The target is an immunoglobulin super DCC subclass member from Perkinsus olseni.

Target sequence: MYFFVNALVIALVAANNACNDVDKNTINGQLFPGYLWHCSKDALLAPKKLIPKCLEEGCGLTDKCAQCFGDFGQCGLSCVEQCLVKPSDPACKACMDKNNCNAPLLTCTGLSQIMPAPTKVSMQCK

Starting nanobody, numbered sequentially along the chain: EVQLVESGGGLVQPGGSLRLSCAASGFTSSLKFMGWFRQAPGQEREFVALIFVGGGITLYSDSAKGRFTISRDNAKNTVYLQMNSLKPEDTGVYFCAALDKEYRGSIDEDTIYWGQGTQVTVSS

Computed backbone of the complex, before any changes:
Amino acid sequence: MYFFVNALVIALVAANNACNDVDKNTINGQLFPGYLWHCSKDALLAPKKLIPKCLEEGCGLTDKCAQCFGDFGQCGLSCVEQCLVKPSDPACKACMDKNNCNAPLLTCTGLSQIMPAPTKVSMQCK
Amino acid sequence: EVQLVESGGGLVQPGGSLRLSCAASGFTSSLKFMGWFRQAPGQEREFVALIFVGGGITLYSDSAKGRFTISRDNAKNTVYLQMNSLKPEDTGVYFCAALDKEYRGSIDEDTIYWGQGTQVTVSS
Repeated sequence: MYFFVNALVIALVAANNACNDVDKNTINGQLFPGYLWHCSKDALLAPKKLIPKCLEEGCGLTDKCAQCFGDFGQCGLSCVEQCLVKPSDPACKACMDKNNCNAPLLTCTGLSQIMPAPTKVSMQCK
Repeated sequence: EVQLVESGGGLVQPGGSLRLSCAASGFTSSLKFMGWFRQAPGQEREFVALIFVGGGITLYSDSAKGRFTISRDNAKNTVYLQMNSLKPEDTGVYFCAALDKEYRGSIDEDTIYWGQGTQVTVSS
């Protein structure tokens, strides 16, 4: 006789779709990928803390939305060499896919697709 | 025991140049990267430049790019930061940083080896 107790998974309060329509409009703007790149370089030591702060201050993202990008940056720390010098390099995409960083970002933000990789750093979000 | 020893800091006028050096010792394996961070009074420690040992790829903060150059002497585990066109905003303590090649975890202040720092002051 054995009991199966794995049927109850209590992860019912997982943040998803945290970005509202205003957040999503900002994220879909032309300058956002380059600004995120800027934030990510500045936040190298503490991406979960510092990327959200950079995006809140520069983009005006809501806190829960910005935290999605903090988690994304934390996942991307395994790919610093491939991604932070040239995010558009195919090696960056390959590394981020290997580490499964993109799907959690989509779930967290509620975006339908990942932002295009920037080819130029932007000091402005909008 | 890993040790990082910085040198080359000092007082310089705006527009001047300095060359920082950092020698790493005590490693029995290769480094993943070496680099430089800086801290002004009352500010958080900020990224300046990294060099990745394997491929020699360099990464610069946006404030350093175009003015600073990081380089490495592969035979000596020594990294250099050539700082040109210095501004008062560059004033601070410059810390050498290194990460062990075999380290697989998150990068943060507790996982990086740090030097003691060298003071750079840019002032008239």

All structures and binding effects described here come from computed models of the complex, not from measurements.

The first candidate is Leu59Thr/Glu109Ile. The nanobody's Leu59, in CDR2, rests against target Leu84 and Val85, while Glu109 in CDR3 only grazes target Leu45. Predicted binding is sharply reduced, and no reliable pose emerges. The shorter, more polar threonine may give up a useful hydrophobic contact, though the effects of the two substitutions cannot be separated here.

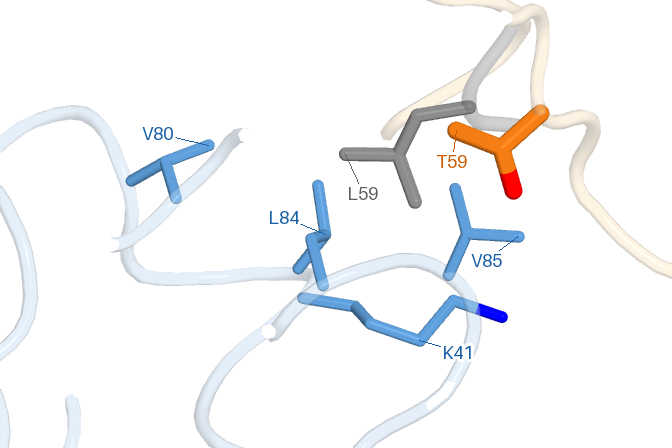
Leu59Thr, with the old side chain in gray, the new one in orange, and target Lys41, Val80, Leu84 and Val85 in blue. Each close-up shows one of several predicted models, with close polar atoms joined by dashes; the text goes by what most predictions agree on, which may be fewer bonds.

Asp108Tyr replaces a CDR3 aspartate that lightly touches target Leu45. This candidate is predicted to bind far worse than the starting design. It cannot be placed on the target with confidence, perhaps because there is too little room for an aromatic ring.

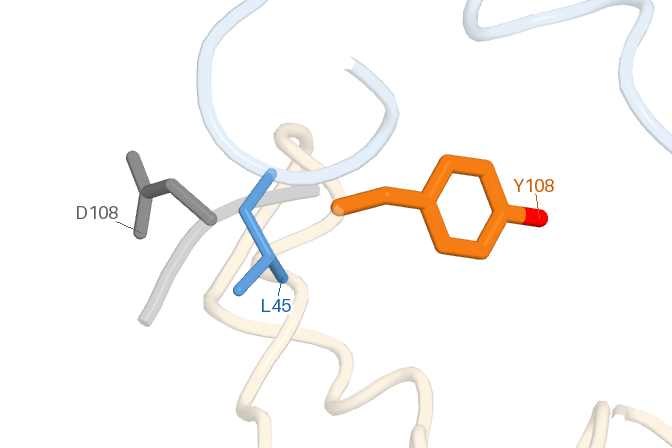
Asp108Tyr laid onto the earlier design's pose, beside target Leu45.

Thr58Trp/Leu59Phe enlarges two CDR2 neighbors: Thr58, which brushes target Val85, and Leu59, which sits on target Leu84 and Val85. The pair is computed to be strongly unfavorable, with no dependable pose. Two added rings may crowd this surface, although either alone could be responsible.

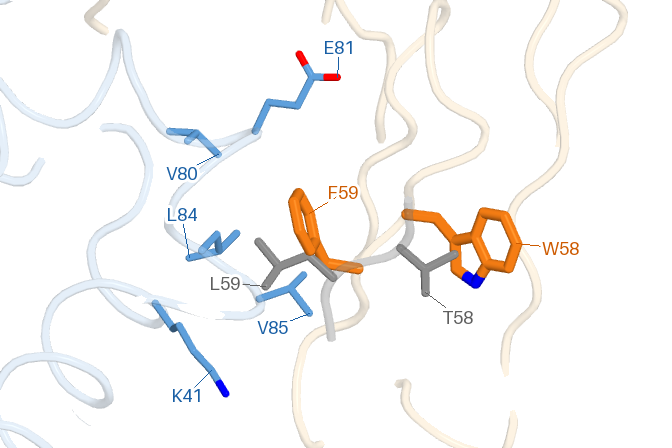
Thr58Trp/Leu59Phe with target Lys41, Val80, Glu81, Leu84 and Val85.

Gly55Ser adds a small side chain at a CDR2 position that has no steady contact with the target. Predicted binding is improved, making this the best design so far. Ser55 forms a hydrogen bond to Glu81 on a target helix, and the nanobody's Leu59 gains contact with target Lys41. A hydroxyl is a good partner for a carboxylate, which probably explains the gain.

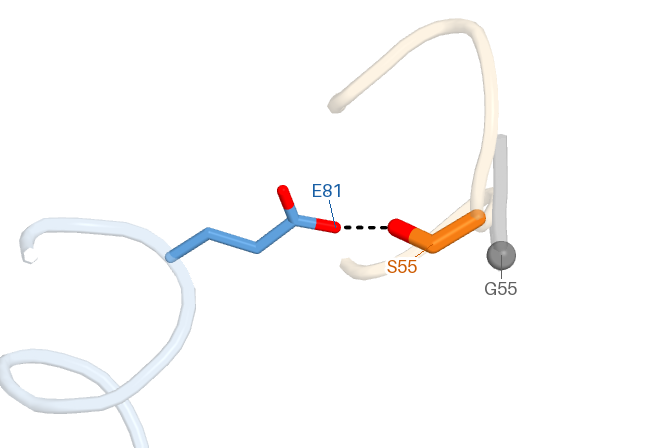
Gly55Ser next to target Glu81.

With Ser55 carried forward, Phe52Glu replaces a CDR2 ring that lies against target Val80 and Glu81. The substitution is predicted to be severely damaging, and the model finds no convincing complex. Glutamate likely both strips nonpolar cover from the target's valine and repels its glutamate.

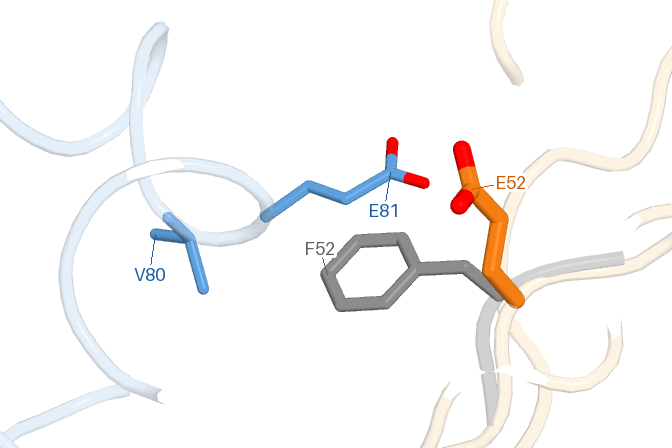
Phe52Glu superimposed on the earlier pose, with target Val80 and Glu81.

In CDR1, Lys32Tyr changes a lysine that makes no lasting contact with the target. This candidate is predicted to bind better, so Tyr32 joins Ser55 in the best design so far. The tyrosine settles against target Glu81, and its rigid ring may offer a better packing surface than a flexible lysine, even at the cost of a positive charge.

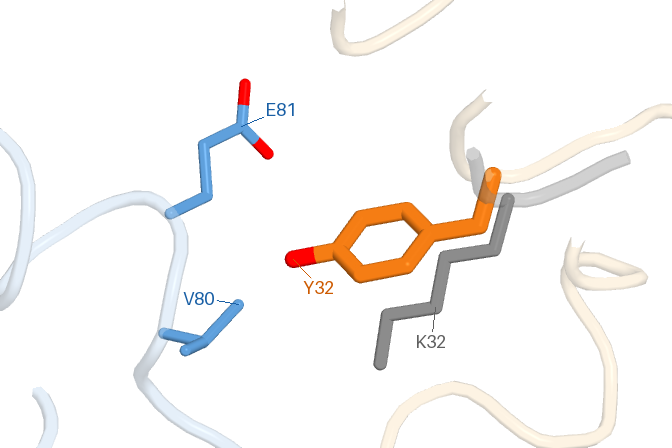
Lys32Tyr near target Val80 and Glu81.

Leu50Tyr alters a CDR2 leucine that just reaches Leu44 in a target loop. Predicted binding is greatly reduced, leaving no trustworthy pose. A light contact need not mean spare room, and the larger tyrosine may not fit between the two proteins.

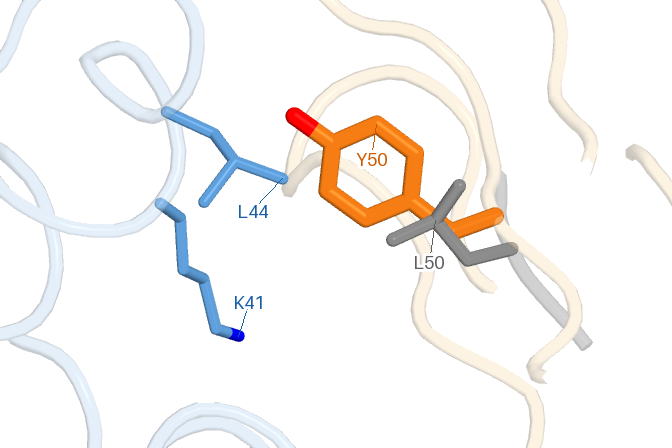
Leu50Tyr with target Lys41 and Leu44.

Phe52Asn puts a small, neutral amide in place of the ring covering target Val80 and Glu81. The result is computed to be highly unfavorable, and the nanobody's placement becomes uncertain. Since asparagine has no charge, losing the ring's broad nonpolar surface seems enough to do the harm, even without repulsion.

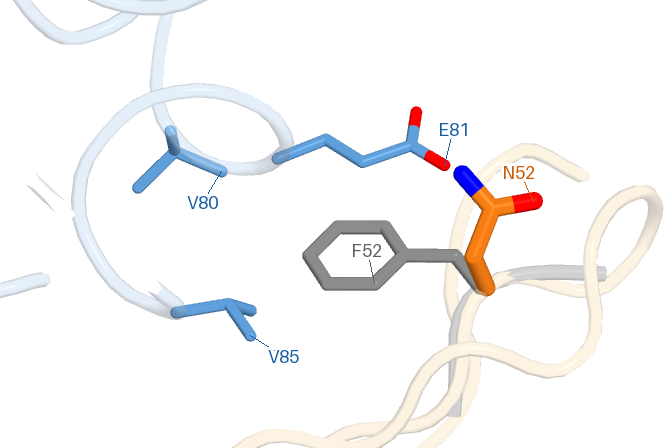
Phe52Asn laid onto the earlier pose, with target Val80, Glu81 and Val85.

Ser55Leu exchanges the CDR2 serine that hydrogen-bonds to target Glu81 for a larger, nonpolar residue. It is predicted to bind much worse than the best design so far. Leu55 only skims the glutamate and has no side-chain donor, which supports the idea that the serine's value lies in its hydroxyl.

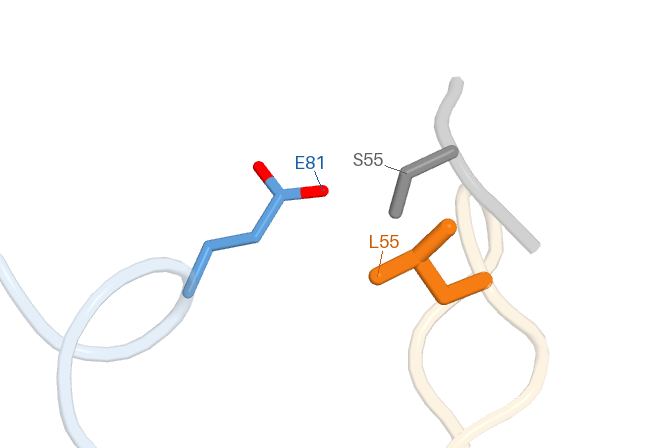
Ser55Leu beside target Glu81.

Asp108Val places a branched, hydrophobic side chain where the CDR3 aspartate grazes target Leu45. This is predicted to be very damaging. Val108 holds no steady contact, and the whole pose shifts. The nanobody's Glu44 loses its salt bridge to target Lys49, while its Asp62 loses a hydrogen bond to target His38 and a salt bridge to target Lys41. Valine may reshape CDR3 enough to disturb these framework contacts.

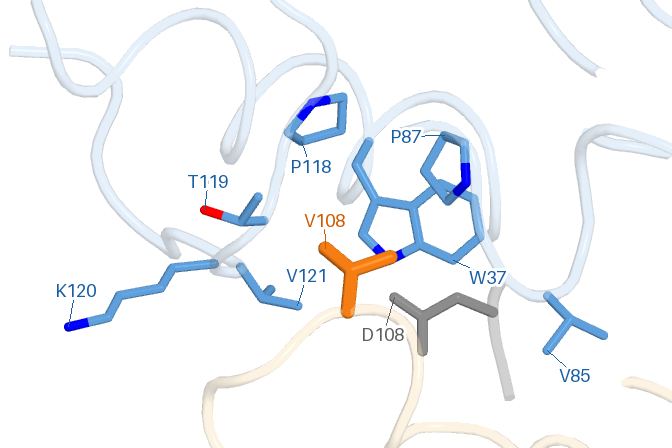
Asp108Val with the old binder laid onto the new pose, among target residues including Trp37, Val85, Pro87 and Val121.

Ile57Val/Asp108Ser trims two side chains: Ile57 in CDR2, which leans on target Val85, and Asp108, at the edge of target Leu45. The combination is computed to be favorable, and both substitutions enter the best design so far. Val57 and Ser108 keep the same partners as their predecessors, so the contacts do not explain the gain, and neither can be credited alone.

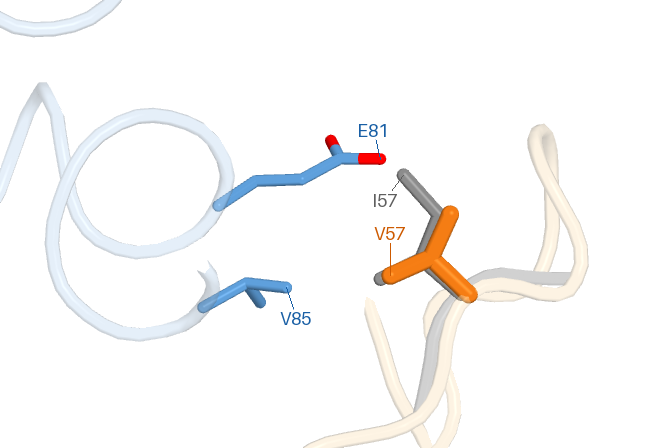
Ile57Val with target Glu81 and Val85.

Val57Trp then puts a much larger residue at the position resting on target Val85. Predicted binding is essentially unchanged, and Val57 stays. The tryptophan reaches both Glu81 and Val85 of the target, while the nanobody's Tyr32 gains closer packing against that glutamate and a hydrogen bond to its backbone. Position 57 appears to accept hydrophobic residues of quite different sizes, but extra contacts do not guarantee a benefit.

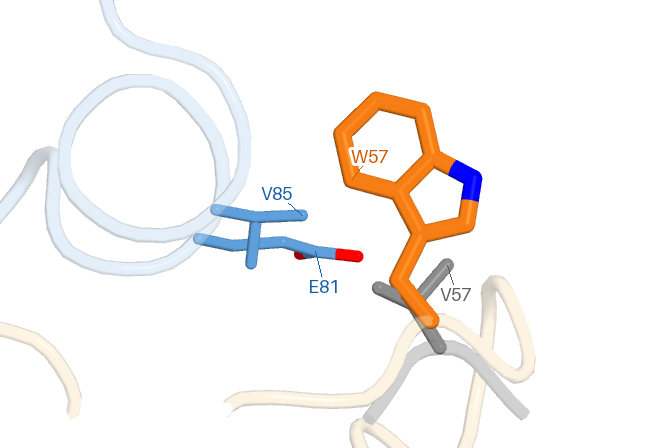
Val57Trp alongside target Glu81 and Val85.

Tyr32Leu/Ser108Trp changes two residues that, in the best design so far, make only glancing contact: Tyr32 with target Glu81 and Ser108 with target Leu45. The candidate is predicted to bind far worse and has no reliable pose. Trouble from a bulky residue at 108 would match the earlier tyrosine result there, but losing the ring at 32 could also contribute.

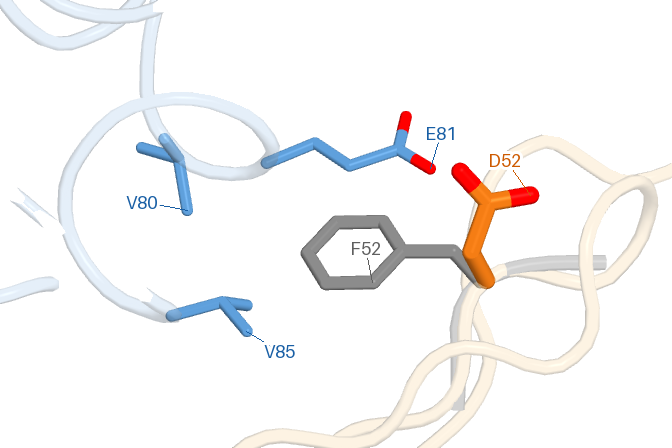
Phe52Asp laid onto the earlier pose, with target Val80, Glu81 and Val85.

A correction to the order is needed here, because Phe52Asp comes just before that pair and starts from the same design. It replaces the ring on target Val80 and Glu81 with a short, acidic side chain. Predicted binding is drastically reduced, with no credible complex. As with glutamate and asparagine, lost nonpolar packing is the likely cause.

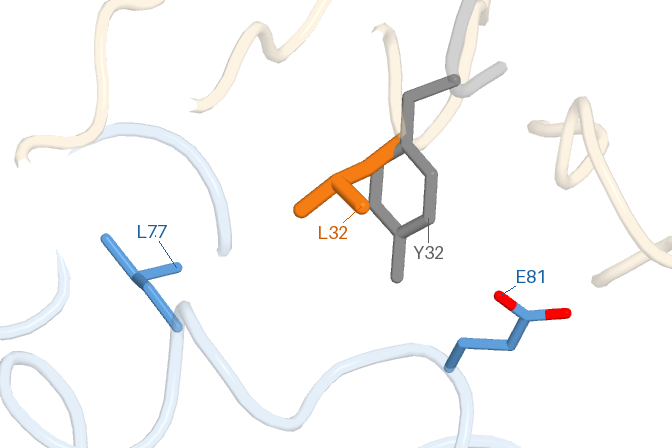
Tyr32Leu near target Leu77 and Glu81.

Arg104Ser/Glu109Ile removes two charges from CDR3, where Arg104 brushes target Leu77 and Ser78 and Glu109 brushes target Leu45. The pair is predicted to be tolerated, without a gain, and is not kept. Ser104 has no steady contact, and Ile109 remains at the fringe of target Leu45. Both positions seem peripheral, which hints that Leu59Thr is the costlier half of the first candidate.

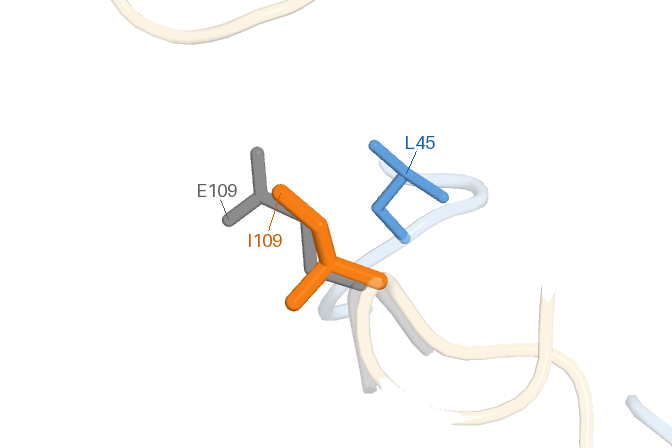
Glu109Ile beside target Leu45.

Tyr32Trp/Phe52Trp enlarges two rings, one grazing target Glu81 and the other covering target Val80 and Glu81. Predicted binding is about the same, so neither is carried forward. Trp32 meets target Ser78 and Val80, Trp52 keeps the phenylalanine's partners, and Arg104 moves against target Ser78. Meanwhile, the nanobody's Asp62 and Ile107 lose their packing with target Val121 and Val80, respectively, so gains and losses may cancel.

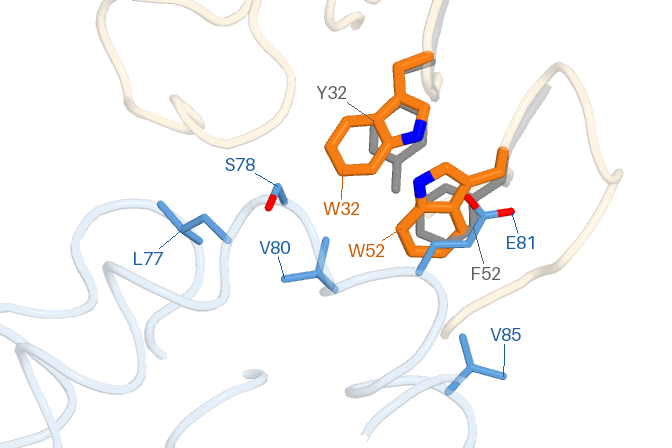
Tyr32Trp/Phe52Trp with target Leu77, Ser78, Val80, Glu81 and Val85.

The best design overall carries Lys32Tyr/Gly55Ser/Ile57Val/Asp108Ser. It is predicted to bind far better than the starting nanobody, with a confidently modelled interface.

Final sequence: EVQLVESGGGLVQPGGSLRLSCAASGFTSSLYFMGWFRQAPGQEREFVALIFVGSGVTLYSDSAKGRFTISRDNAKNTVYLQMNSLKPEDTGVYFCAALDKEYRGSISEDTIYWGQGTQVTVSS

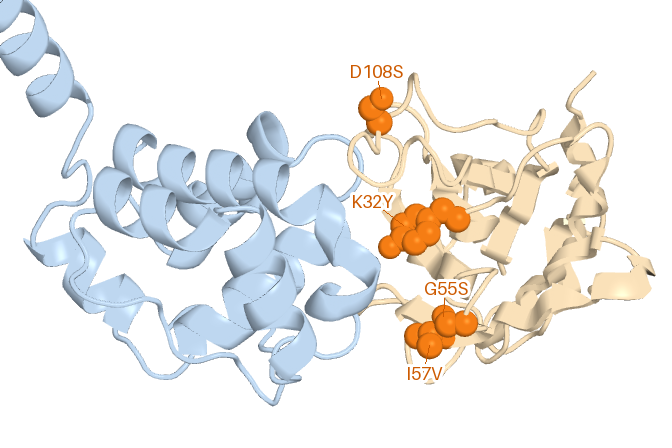
The final complex, with the target in pale blue, the nanobody in pale orange and the side chains that differ from the start as orange spheres.

Against this target, the predictions favor a binder whose CDR2 lays nonpolar side chains over target Val80, Leu84 and Val85. That means an aromatic ring at nanobody position 52, leucine at 59 and a hydrophobic residue at 57, where valine is enough. Around target Glu81, they favor a small hydrogen-bond donor such as serine at 55 and an aromatic residue such as tyrosine at 32.

The framework and CDR3 complete the modelled interface. The nanobody's Phe37 and Trp114 cover target Leu45, its Phe47 lies on target Lys41 and Leu44, and its Ile107 spans target Leu44, Leu77 and Val80. Its acidic Glu44 and Asp62 pair with target Lys49 and Lys41, respectively.

The predictions argue against acidic or small polar residues at nanobody position 52, leucine at 55, tyrosine at 50, and rings at 58 and 59 together. They also favor keeping position 108 small and polar, even though it hardly reaches the target.